A phenylalanine on a helix of the target, a bacterial DUF924 domain-containing protein, offers its ring to the nanobody followed here. Around it lies a largely hydrophobic patch, and farther along the site come a polar loop and an aspartate. All structures and outcomes below are model predictions, not experimental results.

Target sequence: MQPWQPLITFWFGEETDDVTRAKRQAPLWWGKNSDTDALLASHFGELAAAAAAGELAHWADAAEGRLALILLLDQLPRNIHRGTPAAFAQDAKARDLCLKGLSLEADLALPPLGRVFFYLPLEHAESREQQARSVTLFEGLAAEQADGPARETFAGFADFARRHQVIVERFGRFPHRNAILGRQDTAEEAAFLLQPGSGF

Starting nanobody: EVQLVESGGGLVQPGRSLTLSCAASGFTFSDYLMGWYRQAPGKQRELVAAILNGFTLSADSVKGRFTISRDNAKNSIYLQMNSLRPEDTALYYCARQSWDVHRGDLFVWGQGTQVTVSS

The predicted pose of the binder on its target:
Amino acid sequence: MQPWQPLITFWFGEETDDVTRAKRQAPLWWGKNSDTDALLASHFGELAAAAAAGELAHWADAAEGRLALILLLDQLPRNIHRGTPAAFAQDAKARDLCLKGLSLEADLALPPLGRVFFYLPLEHAESREQQARSVTLFEGLAAEQADGPARETFAGFADFARRHQVIVERFGRFPHRNAILGRQDTAEEAAFLLQPGSGF
Amino acid sequence: EVQLVESGGGLVQPGRSLTLSCAASGFTFSDYLMGWYRQAPGKQRELVAAILNGFTLSADSVKGRFTISRDNAKNSIYLQMNSLRPEDTALYYCARQSWDVHRGDLFVWGQGTQVTVSS
């Protein structure tokens, strides 16, 4: 058993149908629940710290190991360190793993829902270039799916990518992170932050 | 319709054990985050134990004494409560967590089963 297998099994569950899996894992993936945060910290907090310290770099030699590193650097900090700058501190490392993995076509060795998380570091980037690439990747992934519920599910992920892009195109960054990161709002950002949907 | 029905509560002496059961219906049971929560009079509802994809978490106050388990064939979760203390007295709830794009995090709660630990 590979050392990343417990995390992969936990994050994706046992369902083989992508539509059902996405529904059942949605509370874990997209929810803001302190019980979920505690569960992740308890079982994977040491791994996340090791990944942040660069101690697991060799995992990236395998496509699934690279995905696990991306989860530990991009997803888990958002749960474990919710509401603090530490939630975003490993984003650059996760993005580098994604970009290098794309150049190696490592994403193509993964199941479609694995590819969603493989690409998320680009969706999280405060970069117009990386946002455009994120949208292209998510739209392409959705277009690969069979018509019906599967395509609708992945089209939803592409829609979230486009929503992120709109914000970064407008401001060059995510205004909802300003308070967390100690960044001063511009007047336009302050007005935007009063609107529903300004943060993710 | 999703329904959760708890059973197994009662009056018990300190140091004794109880097993709580939660029967679920109306959904495919596996791979959902399920948990036991409790609420003592005048206090907020708190997590006791949770289980997701075979991984468990217990609150520090019950760690080593309470164990959550899941039986997918019976659509049930259980809470084995050992070495019960008066401070464990509470109404115990079973919960399933889900998520909705418009509403965010959603919980389905049972009616609760009372556990009273007193001499």
């Amino acid at each position: 058993m590979q050392p990343w297998q417990p995390l992969i099994t936990f994050w994706f569950g046992e369902e083989t149908d992508d539509v059902t899996r996405a529904k059942r894992q949605a509370p874990l993936w997209w929810g803001k629940n302190s019980d979920t945060d505690a569960l992740l910290a308890s079982h994977f907090g040491e791994l996340a710290a090791a990944a942040a310290a660069g101690e697991l770099a060799h995992w990236a030699d395998a496509a699934e190991g690279r995905l696990a590193l991306i989860l530990l650097l991009d997803q888990l900090p958002r749960n474990i360190h919710r509401g603090t700058p530490a939630a975003f501190a490993q984003d650059a490392k996760a993005r580098d793993l994604c970009l290098k993995g794309l150049s190696l076509e490592a994403d193509l060795a993964l199941p479609p829902l694995g590819r969603v998380f493989f690409y998320l570091p680009l969706e999280h980037a405060e970069s117009r270039e990386q946002q455009a690439r994120s949208v292209t990747l998510f739209e392409g992934l959705a277009a690969e799916q069979a018509d019906g519920p599967a395509r609708e599910t992945f089209a939803g992920f592409a829609d979230f990518a486009r929503r992120h892009q709109v914000i970064v195109e407008r401001f060059g960054r995510f205004p909802h992170r300003n308070a967390i990161l100690g960044r001063q709002d511009t007047a336009e950002e302050a007005a935007f932050l009063l609107q529903p949907g300004s943060g993710f | 319709e999703v329904q959760l029905v708890e059973s197994g509560g009662g009056l018990v002496q300190p140091g004794r054990s109880l097993t709580l059961s939660c029967a679920a219906s109306g959904f495919t049971f596996s791979d959902y985050l399920m948990g036991w929560y409790r609420q003592a009079p005048g206090k907020q509802r708190e997590l006791v134990a949770a289980i997701l994809n075979g991984f468990t978490l217990s609150a520090d106050s019950v760690k080593g004494r309470f164990t959550i388990s899941r039986d997918n064939a019976k659509n049930s979760i259980y809470l084995q409560m050992n070495s019960l203390r008066p401070e464990d007295t509470a109404l115990y709830y079973c919960a399933r967590q889900s998520w909705d794009v418009h509403r965010g995090d959603l919980f389905v709660w049972g009616q609760g089963t009372q556990v009273t630990v007193s001499s």

Numbering runs sequentially along each chain, not by an antibody scheme. Initially, the binder's CDR2 loop covers target Phe10, its CDR3 lies along target Ala26 to Asn33, and its framework residues Tyr37 and Leu47 meet target Asp35. Every mutation is in the binder, and each mutant is built from and compared with the reference, the best design so far.

## Mutant 1: position 99

Tyrosine in place of Trp99 has essentially no effect on predicted binding. The new CDR3 ring still rests on target Ala26, Pro27 and Trp30 and adds Gly31, while binder Ser30 loses its backbone hydrogen bond to target Arg24. Either aromatic seems acceptable, and tryptophan stays.

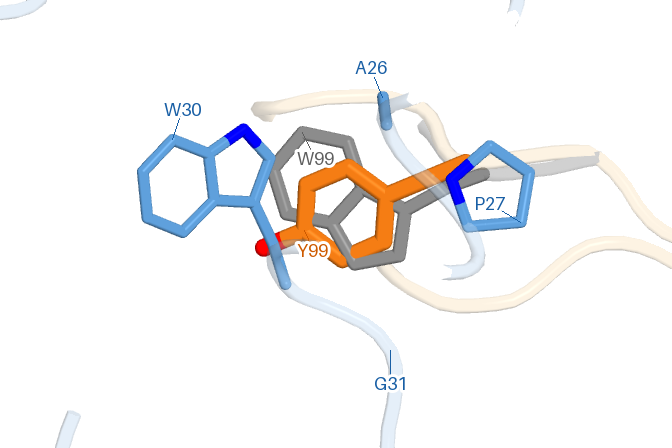
Tyrosine (orange) in place of Trp99 (gray), with target Ala26, Pro27, Trp30 and Gly31 in blue. These views use one predicted model apiece and draw its polar contacts as dashes; the discussion ignores those that don't recur across predictions.

## Mutant 2: position 53

Introduce serine in place of Asn53 and you get no real shift in predicted binding. In CDR2, asparagine touches target Phe10 and hydrogen-bonds to its backbone, whereas serine makes no lasting contact. Those interactions apparently contribute little here. The reference is unchanged.

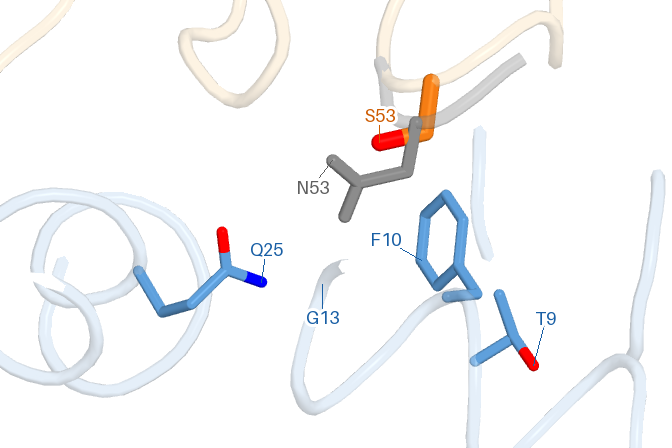
Serine in place of Asn53, near target Thr9, Phe10, Gly13 and Gln25.

## Mutant 3: positions 99 and 107

Valine in place of Trp99, with leucine in place of Phe107, is predicted to impair binding. The tryptophan lay against target Ala26, Pro27 and Trp30, and the phenylalanine grazed target Asn33. The mutant cannot be placed reliably, so its contacts offer no explanation. Neither mutation is kept.

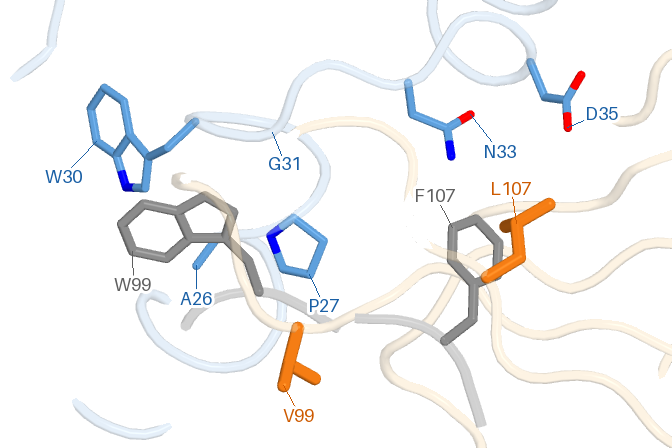
Valine in place of Trp99 and leucine in place of Phe107, near target Pro27, Trp30, Asn33 and Asp35.

## Mutant 4: positions 53 and 107

Glutamine in place of Asn53 and tyrosine in place of Phe107, when put into the reference, shift predicted binding favorably. Glutamine preserves the contacts with target Phe10. Tyrosine presses against target Asn33 and hydrogen-bonds to both Asn33 and Asp35, and binder Gln97 gains a hydrogen bond to target Thr36.

The added hydroxyl plausibly suits this polar patch, though the two mutations cannot be credited separately. Both enter the reference.

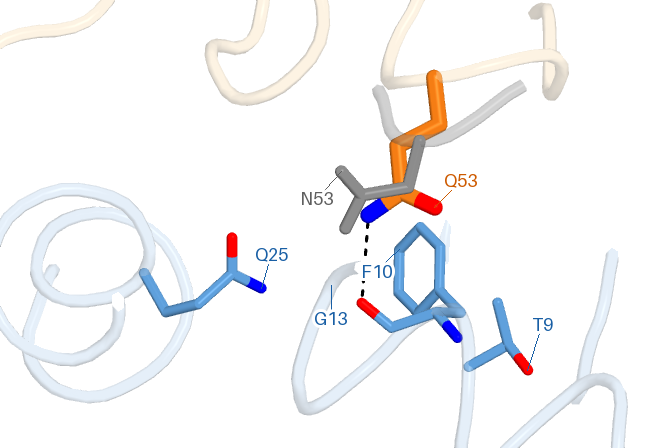
Glutamine in place of Asn53, near target Thr9, Phe10, Gly13 and Gln25.

## Mutant 5: position 33

For lysine in place of Leu33, the computed verdict is a large loss. This CDR1 leucine sits against target Asp35, so a salt bridge might seem available, yet the mutant has no dependable modelled position. Perhaps partly burying the lysine costs more than the charge pairing repays. Leucine stays.

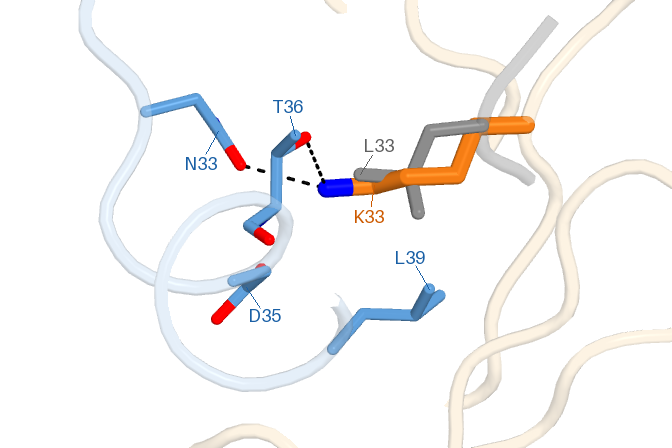
Lysine in place of Leu33, near target Asn33, Asp35, Thr36 and Leu39.

## Mutant 6: position 101

Phenylalanine in place of Val101 has no appreciable effect on modelled binding. The CDR3 valine only brushes target Phe160, while the ring settles against it. Binder Gln97, however, loses its bond to target Thr36, which may offset the extra packing. Valine stays.

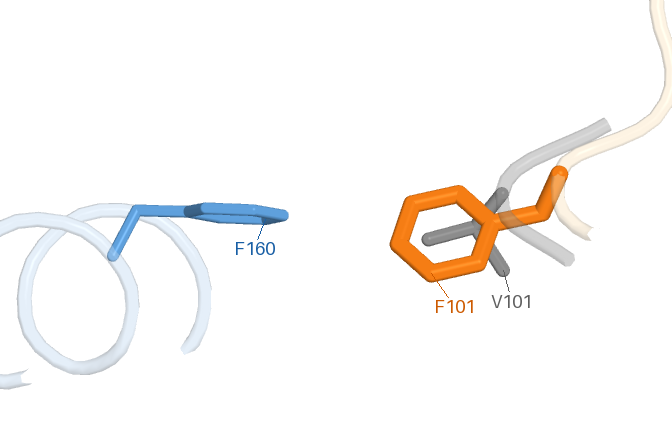
Phenylalanine in place of Val101, beside target Phe160.

## Mutant 7: position 107

Put leucine in place of Tyr107 and you get a decline in predicted binding. The hydrogen bonds to target Asn33 and Asp35 vanish, leaving only a glancing contact with Asn33. This single mutation supports the value of tyrosine, although it removes ring and hydroxyl together. Tyrosine is retained.

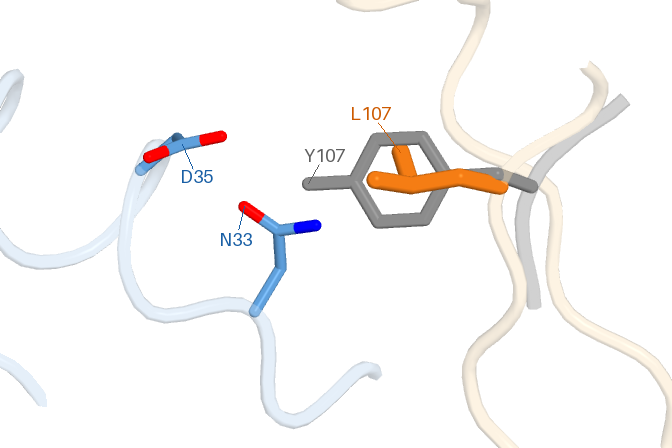
Leucine in place of Tyr107, beside target Asn33 and Asp35.

## Mutant 8: positions 33 and 105

Tyrosine in place of Leu33, with leucine in place of Asp105, is expected to impair binding severely. Leu33 met target Asp35, and Asp105 in CDR3 lay along target Gly31, Lys32 and Asn33. No trustworthy complex emerges. Crowding at binder position 33 or lost polarity at 105 could be responsible, and both mutations are dropped.

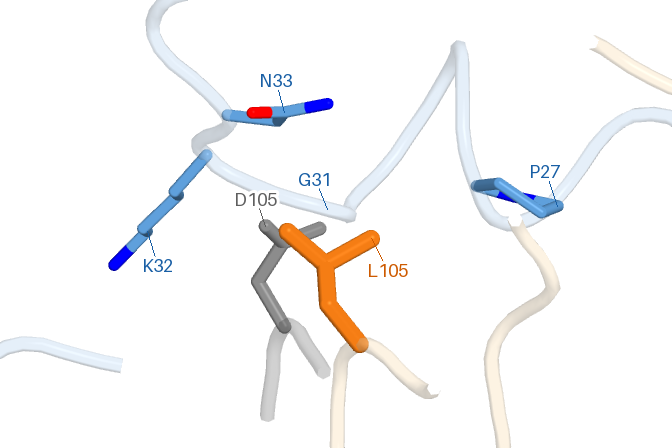
Leucine in place of Asp105, near target Pro27, Gly31, Lys32 and Asn33.

## Mutant 9: position 55

Leucine in place of Phe55 shifts predicted binding strongly in the favorable direction. Both CDR2 side chains nestle among target Phe10, Leu39, His43 and Phe44, and a few contacts elsewhere disappear, so the contacts do not explain the gain. A smaller, branched side chain may fit better among the target's rings. This mutant becomes the reference.

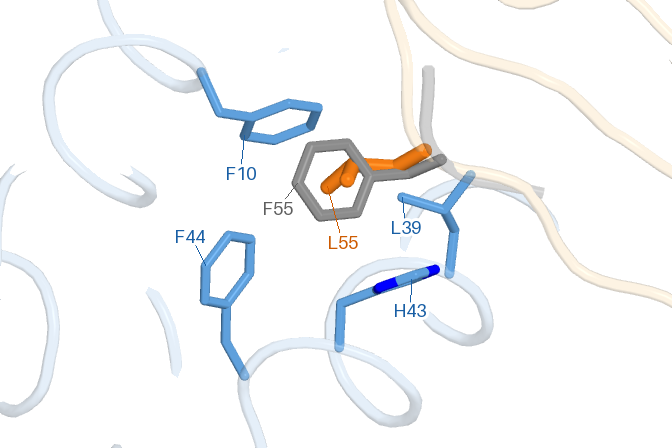
Leucine in place of Phe55, among target Phe10, Leu39, His43 and Phe44.

## Mutant 10: positions 29 and 99

For valine in place of Phe29 with isoleucine in place of Trp99, the predicted verdict is a gain. Position 29, in CDR1, has no persistent target contact before or after, and isoleucine gives up the tryptophan's packing on target Ala26, Pro27, Trp30 and Gly31.

Meanwhile, binder Val101 reaches target Ala26, binder Gln53 hydrogen-bonds to target Gln25, and the backbone of binder Gly104 bonds to target Asn33. The loops may have resettled, through either mutation or both. The pair is carried forward.

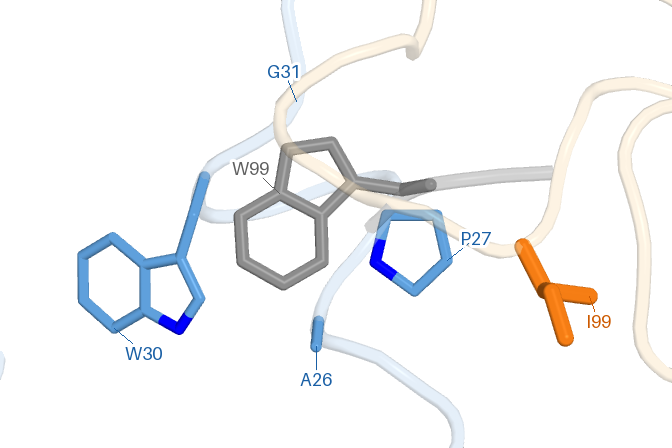
Isoleucine in place of Trp99, near target Ala26, Pro27, Trp30 and Gly31.

## Mutant 11: positions 52 and 101

Phenylalanine in place of Leu52, with glycine in place of Val101, is highly unfavorable for modelled binding. The CDR2 ring keeps contact with target Phe10 and adds Leu28. Glycine abandons the valine's hold on target Ala26, Pro27 and Trp30, merely skimming Gly31 and Lys32. Lost packing, a looser CDR3 or excess bulk in CDR2 could each contribute. The reference stands.

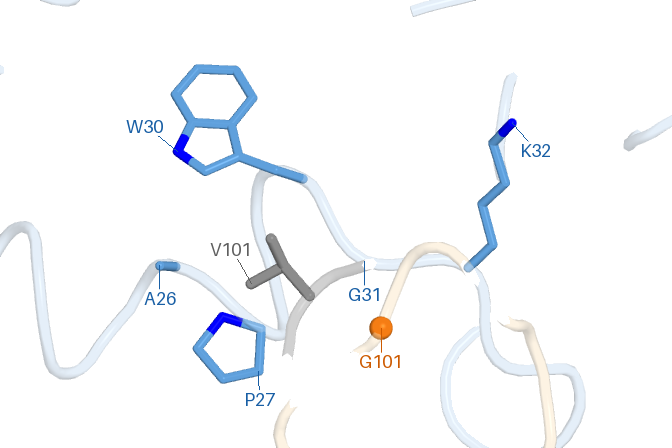
Glycine in place of Val101, near target Ala26, Pro27, Trp30, Gly31 and Lys32.

## Mutant 12: position 53

Introduce serine in place of Gln53 and predicted binding declines steeply. Serine still touches target Phe10 but loses the hydrogen bonds to that residue's backbone and to target Gln25. Since serine was a harmless replacement for asparagine earlier, glutamine's longer reach to Gln25 may be what matters in this background. Glutamine stays.

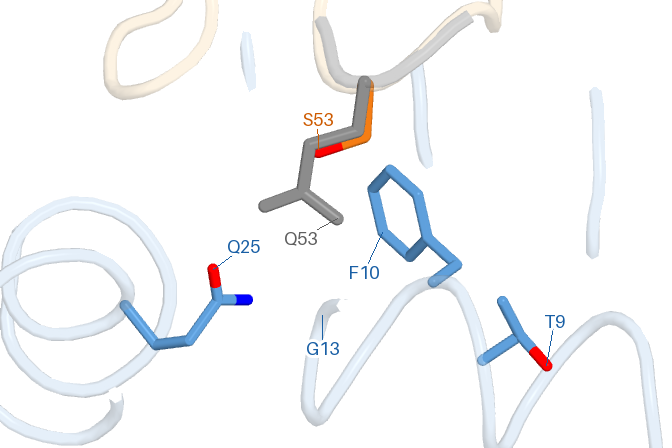
Serine in place of Gln53, near target Thr9, Phe10, Gly13 and Gln25.

## Mutant 13: position 57

Tyrosine in place of Leu57 is predicted to impair binding greatly. It keeps the CDR2 leucine's contacts with target Ala38 and Leu39 and adds Ser42, but binder Val101 loses target Ala26 and binder Gly104 loses its bond to target Asn33. The larger ring may nudge the whole nanobody out of position. It is not kept.

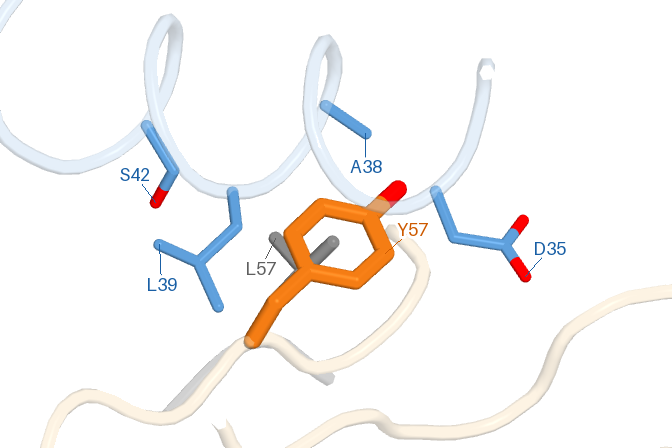
Tyrosine in place of Leu57, near target Asp35, Ala38, Leu39 and Ser42.

## Mutant 14: positions 31 and 57

Asparagine in place of Asp31 and tyrosine in place of Leu57 shift predicted binding sharply for the worse. The CDR1 aspartate formed a salt bridge with target Arg24, which a neutral amide cannot reproduce, and the mutant's placement is uncertain. The tyrosine is already damaging alone, so the cost of losing the charge remains unknown. Both are discarded.

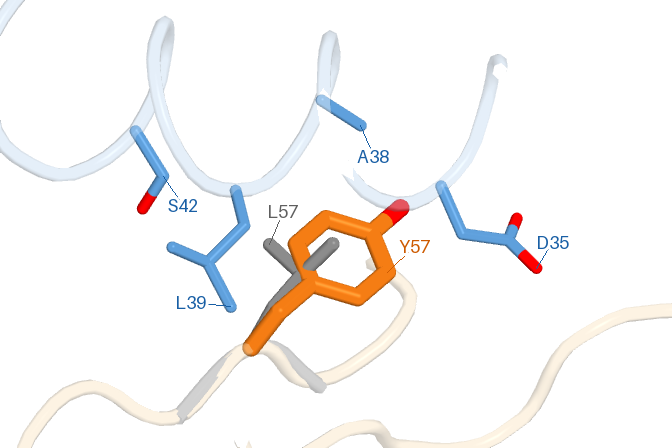
Tyrosine in place of Leu57, with the mutant laid onto the reference's pose, near target Asp35, Ala38, Leu39 and Ser42.

## Mutant 15: positions 56 and 107

For valine in place of Thr56 with phenylalanine in place of Tyr107, the computed verdict is a heavy loss. Thr56 bonded through its backbone to target His43, and Tyr107 bonded to target Asn33 and Asp35. Each mutation removes a hydroxyl. The tyrosine's is the more obvious suspect, but with two changes and no reliable complex, that remains an inference. Neither is adopted.

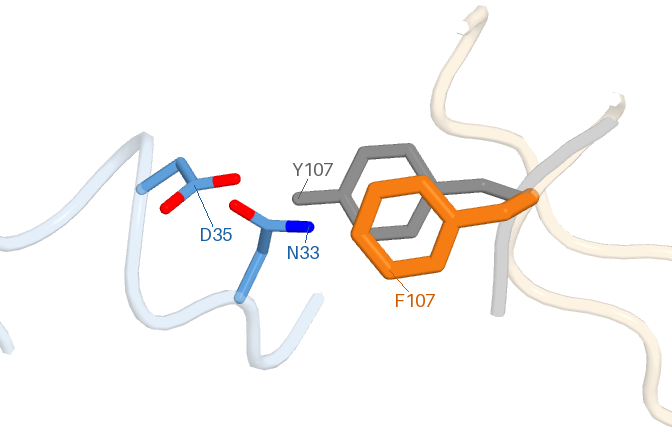
Phenylalanine in place of Tyr107, with the mutant laid onto the reference's pose, beside target Asn33 and Asp35.

## What the predictions favor

The best design overall is mutant 10, predicted to bind far better than the start. It carries Val29, Gln53, Leu55, Ile99 and Tyr107.

Final nanobody: EVQLVESGGGLVQPGRSLTLSCAASGFTVSDYLMGWYRQAPGKQRELVAAILQGLTLSADSVKGRFTISRDNAKNSIYLQMNSLRPEDTALYYCARQSIDVHRGDLYVWGQGTQVTVSS

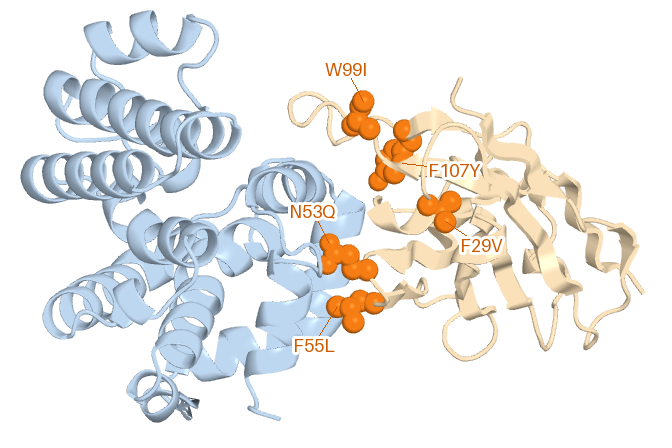
The final complex, with the target pale blue, the binder pale orange and the side chains that differ from the start as orange spheres.

Over the target patch formed by Phe10, Ala38, Leu39, His43 and Phe44, the predictions favor medium-sized aliphatic side chains, with leucines at binder positions 52, 55 and 57. Beside them, they favor a glutamine at 53, long enough to bridge the target's Phe10 backbone and Gln25.

At target Asn33 and Asp35, they favor a hydrogen-bonding tyrosine at binder position 107, with framework Tyr37 also engaging the aspartate. Binder Val101 covers target Ala26, Pro27 and Trp30, so position 99 needs no aromatic ring in the final background. Binder Asp31 pairs with target Arg24, though its contribution is not isolated.

The predictions argue against aromatic bulk at binder positions 55 and 57, lysine at 33, leucine at 107 and shortening Gln53 to serine. They also disfavor enlarging Leu52 while removing the Val101 side chain. On this surface, fit appears to count for more than added contact.